# Antibody variants against an Spx/MgsR family regulator

The target is an Spx/MgsR family transcriptional regulator from Eubacteriales: MNIQIFGGGKNFDVKKAERYFKERRIPVQRVDLFEKGLSKGELRAVCRALGSAEALVDTAAKAKETVIWFQHTAEEDREAFLLEHPEILRQPIVRNGAQATVGYQPEVWKNWA

The starting antibody Fv, numbered sequentially along each chain: VH: QVQLQESGPGLVKPSETLSLTCTVSGFSSQIPKIHWVRQAPGKGLEWLGVIFTSGYTSYNTPFTSRLTISVDTSKNQFSLKLSSVTAADTAVYYCARLDFSRRMHWGQGTLVTVSS VL: EIVLTQSPDFQSVTPKEKVTITCRASQSVRNFLHWYQQKPDQSPKLLIKHASTLQSGIPSRFSGSGSGTDFTLTINSLEAEDAATYYCQQDLTWSLTFGQGTKLEIK

Predicted complex (target, then binder):
């Protein structure tokens, strides 16, 4: 397993995800979305695993105008948009190589090899 | 390479509707959105609104009752209508494309004078 | 609404001197702050993108700095051709806003 957890340091579900893997003695790379953030390659991999860039968007984010802006962004530009606007991303984003989840997903993670 | 050109009448009478067209050329790919910005003589730049190719619009608050921005995506042609104009609406009107790289591409601007 | 306030509104400057223009945002725009130059009867021209990235074809005497709410445009050795009005502009949101402008004149 090669686990990356992307999110903000104070996010509740990010902390829960960290605890899930720690309790199972699985090492994780913790990446702050608002500092280093996702690389272009990392975001592309997550979008492929989830089937779309839209799956990563928190429609209830505080930046409501930015969510609407994303919804009116052409499909081919949405990944690049999310690189510049991490404030509308769902948290946590958890990656295991070619596999990924958004939110707290222990039922998915328990089946990862 | 991408070019924007504003067109419309240079003179509009008070209380009438100002009507402008922005024609976008240079690439065949669809333009995602267009902003309208104006500048009164000797004054600063004032954002009027934006339209996406989806037809979604957002207007600067002072203009919400008078401003209509529209698009014909088949022609890459954008229109601005500002109703009930006064001398305060005399300005150079620009259309501008904000590309994904955050670079604003401006038209040449067209002066519209509101006078009896 | 994000308000951008520039200082000064106007400055008369001797050639070869350093000019500093500030732009203050009412709330953080991170690095989504851009600088434009506008000469009479011309459309605005992009000088600096993302607070500090000098655009191709712009003389190296222009530079930008800052992030968040406080931004600076610097002209390190003013030339006569730099007489123009300068605007900061934010696009953190689609509701674009511009500073009120800074007019530079040559003494």

All structures here are predicted, and every verdict on binding is computed from them rather than measured.

## The surface around target W69

The first mutant is heavy-chain F100Y + R102K with light-chain W94R + S95Y. Heavy-chain F100 rests on target D77, A80 and F81, R102 reaches target W69, E84 and H85, and both light-chain residues hydrogen-bond to target E65, with W94 also covering I68 and W69. The predicted hold on the target is far looser. No reliable pose emerges, so no single change can be blamed.

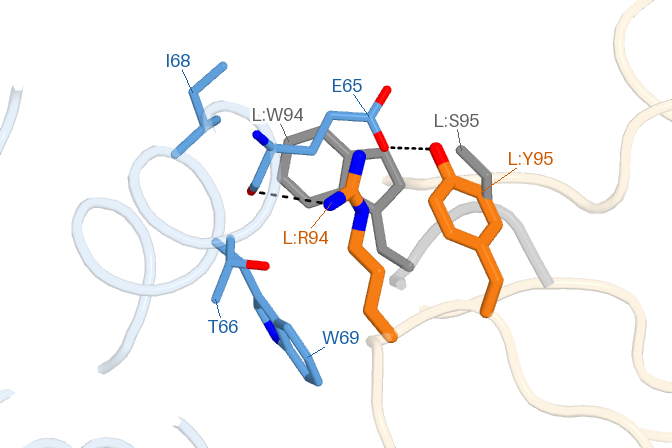
Light-chain W94R + S95Y is shown near target E65, T66, I68 and W69, with old side chains gray, new ones orange and target residues blue. Here and below, any dashes link polar atoms that lie close in one sampled model; the text follows the consensus of the predictions, so the two can differ.

Next comes heavy-chain F52L with light-chain D91T + L92H. The phenylalanine lies against target W69 and H72, while the light-chain pair only grazes the surface around W69. This combination weakens predicted affinity, and the modelled complex is too uncertain to say why.

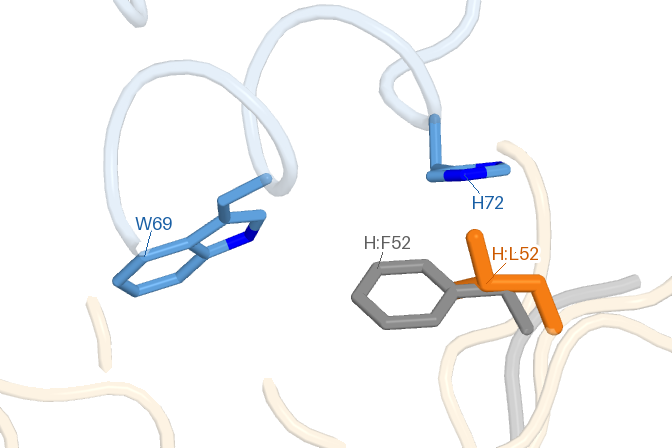
Heavy-chain F52L is overlaid on the parent's pose beside target W69 and H72.

Heavy-chain K33M replaces a lysine lying against target W69. The change helps predicted binding, and this mutant becomes the parent sequence. Methionine keeps the contact and heavy-chain L98 joins it, although heavy-chain F52 leaves W69 and some light-chain contacts with target E65 lapse. An uncharged chain is probably cheaper to bury against the indole ring.

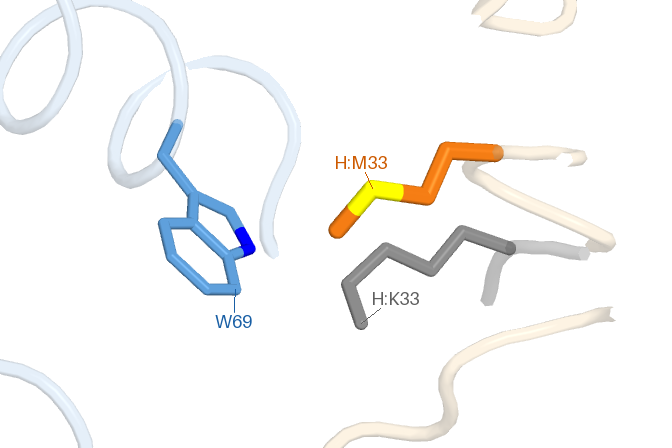
Heavy-chain K33M is shown beside target W69.

## The target stretch from D77 to H85

Light-chain F32L exchanges a ring that touches target E84 and H85. The model suggests that affinity stays about where it was, so the parent sequence stands. Leucine still meets E84, and an aromatic ring seems unnecessary here.

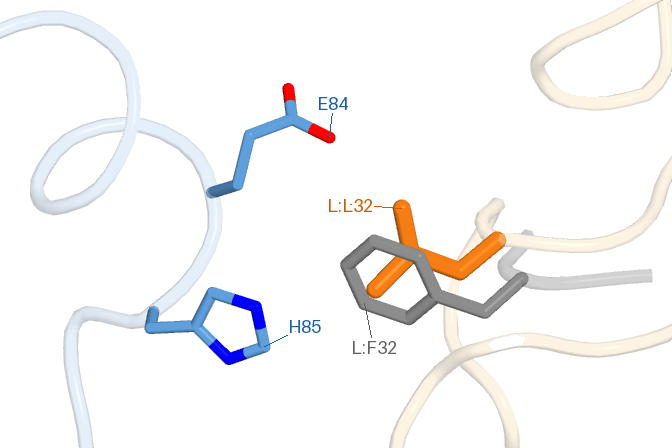
Light-chain F32L is shown with target E84 and H85.

Heavy-chain S54H + Y56L + S58T + F100Y alters, respectively, a hydrogen bond to target H72, packing against I68, a faint contact with E65 and packing against D77 and A80. The mutant is expected to bind far less tightly. It cannot be placed with confidence, and although it shares F100Y with the first mutant, that change is not isolated.

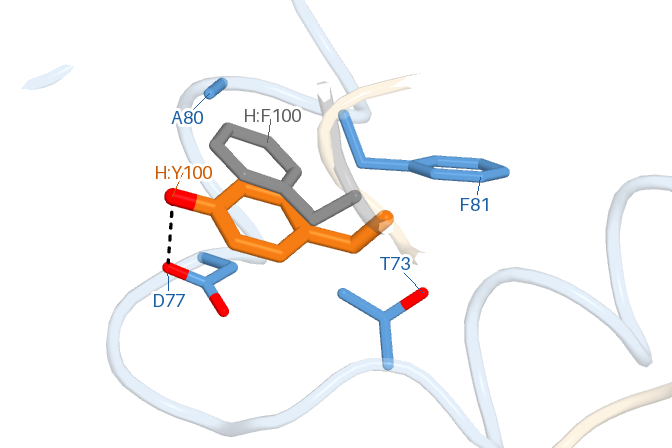
Heavy-chain F100Y is shown among target T73, D77, A80 and F81.

Heavy-chain F100G removes the side chain lying over target D77 and A80. The predicted hold is neither clearly tighter nor looser, and the change is not kept. Glycine only brushes D77, which suggests that the ring contributes little overall despite its contacts.

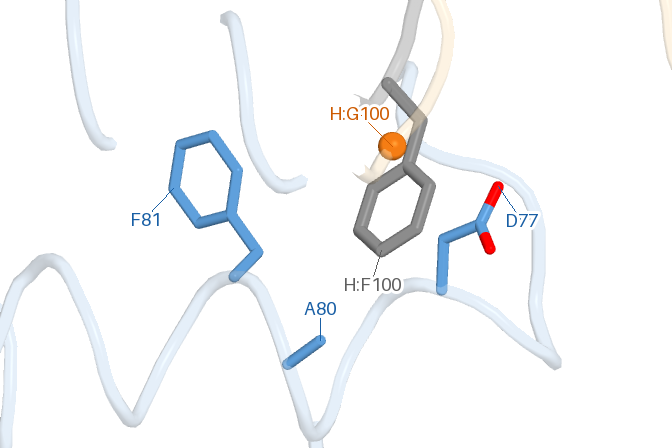
Heavy-chain F100G is shown opposite target D77, A80 and F81.

## The target helix from E65 to H72

Light-chain W94R replaces a tryptophan that hydrogen-bonds to target E65 and spreads across E65, I68 and W69. It greatly weakens predicted affinity. Arginine forms a salt bridge with E65 but gives up I68 and W69, and the charge pair apparently cannot repay that lost hydrophobic cover.

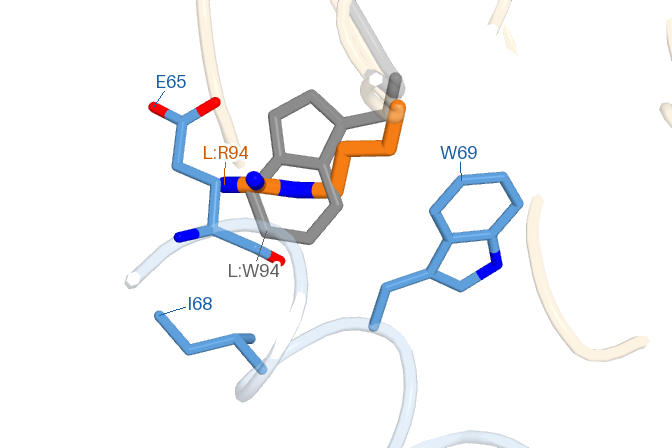
Light-chain W94R is shown against target E65, I68 and W69.

Heavy-chain Y56F with light-chain T93S trims a hydroxyl from a residue on target I68 and a methyl from one skimming target E65 and W69. The pair badly hurts predicted binding. With no trustworthy pose, contacts cannot explain so large a response to such small changes.

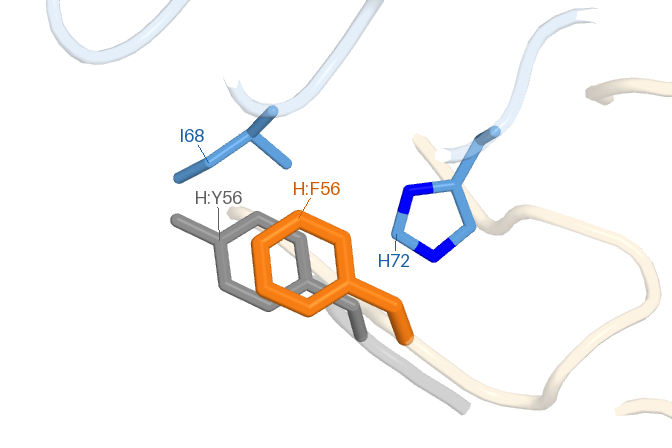
Heavy-chain Y56F is shown near target I68 and H72.

In heavy-chain P32L + F52Y, the old proline scarcely reaches target H72 and the phenylalanine leans on it. The model leaves affinity roughly where it was, and the parent sequence stays. Tyrosine keeps the H72 contact while leucine finds no lasting partner, so there seems to be room for the hydroxyl.

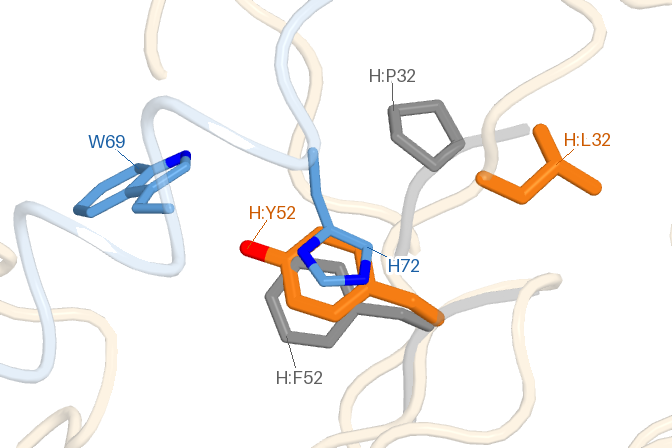
Heavy-chain P32L + F52Y is shown with target W69 and H72.

Heavy-chain F52E puts an acid in place of that same ring on target H72. The mutant is predicted to bind much less tightly. Glutamate hydrogen-bonds to H72, but the pose shifts, heavy-chain S54 loses its own bond to H72, and heavy-chain F100 leaves target A80. The rearrangement may cost more than the new bond returns.

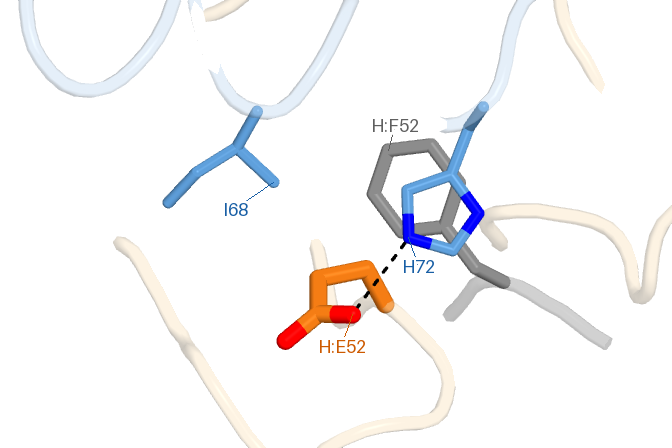
Heavy-chain F52E is shown beside target I68 and H72.

## Target H72 and the acidic rim

Heavy-chain Q30R + S54T + F100L comes with light-chain F32H. In the parent sequence, the glutamine grazes target A74, the serine bonds to H72, and the two rings rest on D77 and A80 and on E84 and H85, respectively. The predicted hold is tighter, and all four changes carry forward.

Heavy-chain R30 now forms salt bridges with target E76 and D77, T54 adds packing to the H72 bond, and L100 touches D77. Light-chain H32 bonds to the backbone of target E84, while heavy-chain R102 trades its E84 salt bridge for packing. The new charge pairs are a plausible reason, though no change is tested alone.

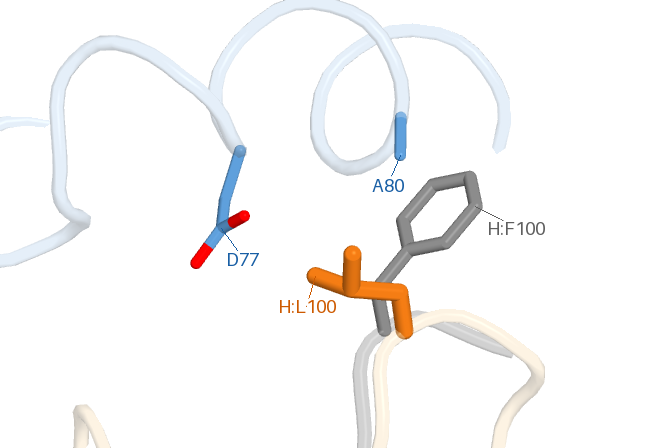
Heavy-chain F100L is shown near target D77 and A80, with the old binder overlaid on the new pose.

Heavy-chain F52D + R102T replaces a ring on target W69 and H72 and an arginine on target W69, E84 and H85. It improves predicted affinity and becomes the parent sequence. Aspartate bonds to H72 as heavy-chain T54 lets go. Threonine makes no steady contact, but heavy-chain R103 now pairs with target E84, and heavy-chain L100 moves to target F81. This reorganized loop may explain the gain. The aspartate's share is unclear, especially since glutamate there fares so poorly in an earlier background.

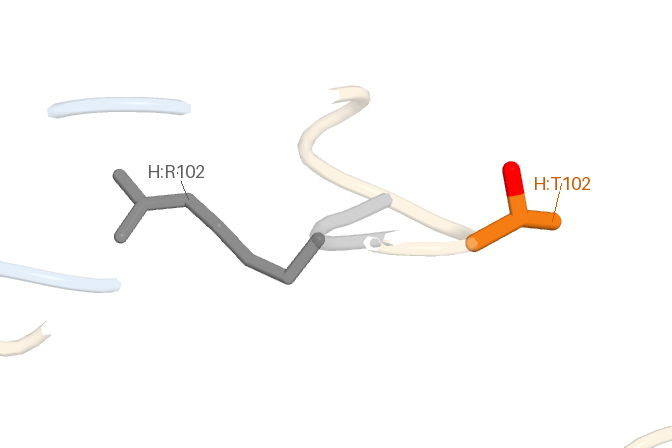
Heavy-chain R102T is shown with the old binder overlaid on the new pose and no target residue near enough to draw.

Heavy-chain D52F with light-chain H32L + W94Y changes the aspartate on target H72, the histidine on target E84 and the tryptophan spanning target E65, I68, W69 and H72. The combination helps predicted binding and is carried forward. Phenylalanine again touches both W69 and H72, and heavy-chain T54 recovers its H72 bond. Tyrosine still covers E65, I68 and W69, while leucine hardly meets the target. Restored aromatic packing may be responsible, but the three effects cannot be separated.

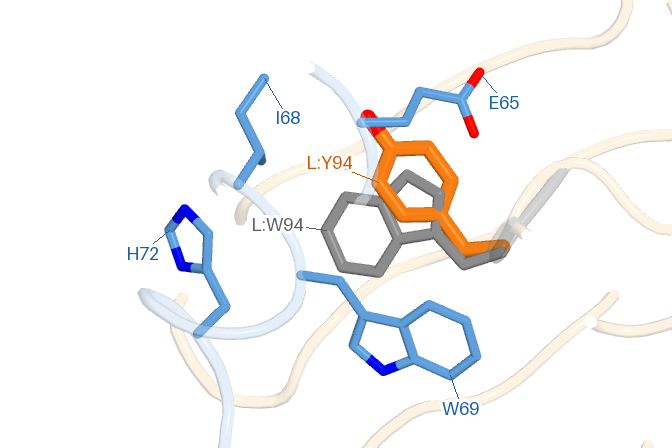
Light-chain W94Y is shown along target E65, I68, W69 and H72.

## Target glutamates E76, E84 and E87

Heavy-chain R30K + Y56Q with light-chain H50K alters a salt bridge to target E76, a ring on target I68 and H72, and a hydrogen bond to target E84. The model puts affinity about where it was, so none is kept. Heavy-chain K30 pairs with E76 and D77, light-chain K50 pairs with E84, and the glutamine retains only H72. Added charge pairing may offset lost packing, or each change may matter little.

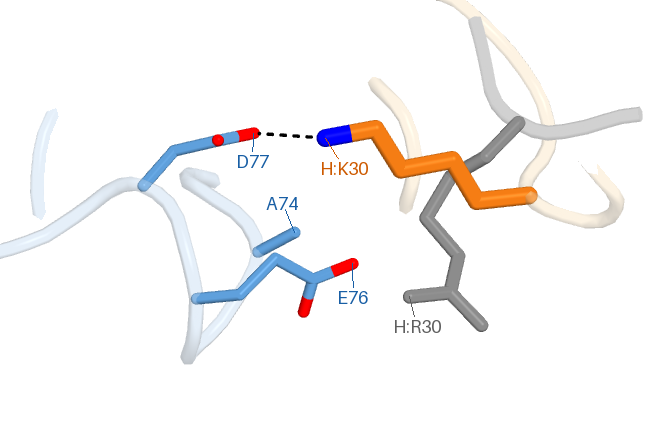
Heavy-chain R30K is shown near target A74, E76 and D77.

Heavy-chain M33E + Y56F + R103T is combined with light-chain Y94W. The methionine sits on target W69, the arginine pairs with target E84, and the two tyrosines line the target helix from E65 to H72. This mutant is expected to bind far less tightly. Glutamate bonds to W69, phenylalanine keeps only H72, and tryptophan preserves the packing at its site. Target E84 loses its salt bridge and lies close to the like charge of light-chain D91, while light-chain S95 loses its bonds to target E65. Poorer charge balance is a likely contributor.

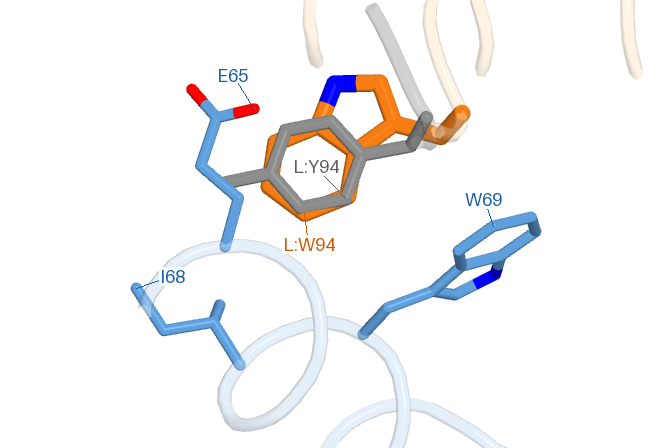
Light-chain Y94W is shown against target E65, I68 and W69.

Heavy-chain R103T with light-chain R30F removes two arginines, the first paired with target E84 and the second holding target E87 and the E84 backbone. The predicted hold is far looser. Threonine has no stable partner, and phenylalanine settles against target F34 and E87. That packing probably cannot replace the salt bridges, though either loss could dominate.

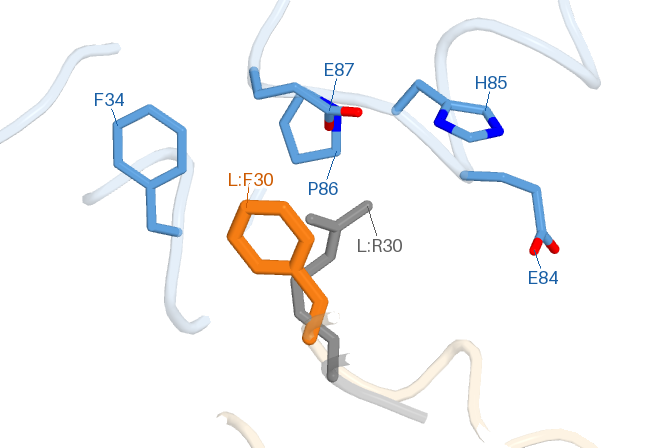
Light-chain R30F is shown among target F34, E84, H85, P86 and E87.

## The whole interface

The best design carries heavy-chain Q30R + K33M + S54T + F100L + R102T and light-chain F32L + W94Y. Its interface is confidently modelled, and its predicted binding is far better than that of the start.

Its sequence is: VH: QVQLQESGPGLVKPSETLSLTCTVSGFSSRIPMIHWVRQAPGKGLEWLGVIFTTGYTSYNTPFTSRLTISVDTSKNQFSLKLSSVTAADTAVYYCARLDLSTRMHWGQGTLVTVSS VL: EIVLTQSPDFQSVTPKEKVTITCRASQSVRNLLHWYQQKPDQSPKLLIKHASTLQSGIPSRFSGSGSGTDFTLTINSLEAEDAATYYCQQDLTYSLTFGQGTKLEIK

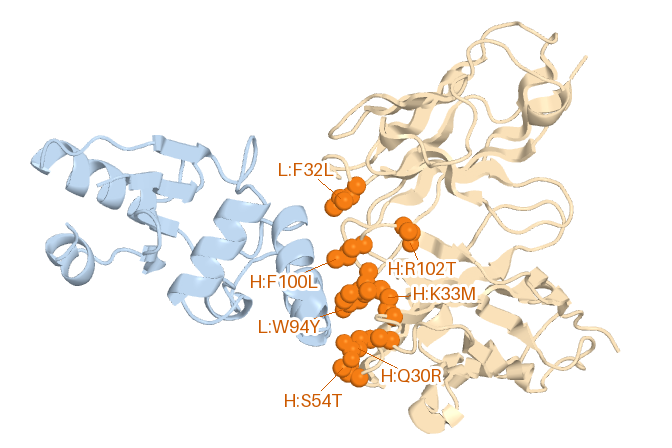
The final complex is shown with the target pale blue, the binder pale orange and side chains that differ from the start as orange spheres.

The predictions favor uncharged, mostly hydrophobic cover over target I68, W69 and H72. Single changes support methionine over lysine at heavy-chain 33 and an aromatic ring over arginine at light-chain 94. The best design completes this patch with heavy-chain F52, Y56 and L98, and uses the small hydroxyl residues heavy-chain T54 and light-chain S95 to bond to target H72 and E65.

Around that patch, the predictions favor positive side chains, although this evidence comes from combined changes: heavy-chain 30 faces target E76, heavy-chain 103 faces target E84, and light-chain 30 faces target E87. Heavy-chain 100 and light-chain 32 can do without their rings. The predictions argue against arginine at light-chain 94, glutamate at heavy-chain 52, and leaving target E84 and E87 without positive partners. Heavy-chain F100Y and Y56F also merit caution, since both appear only in combinations with much weaker predicted binding.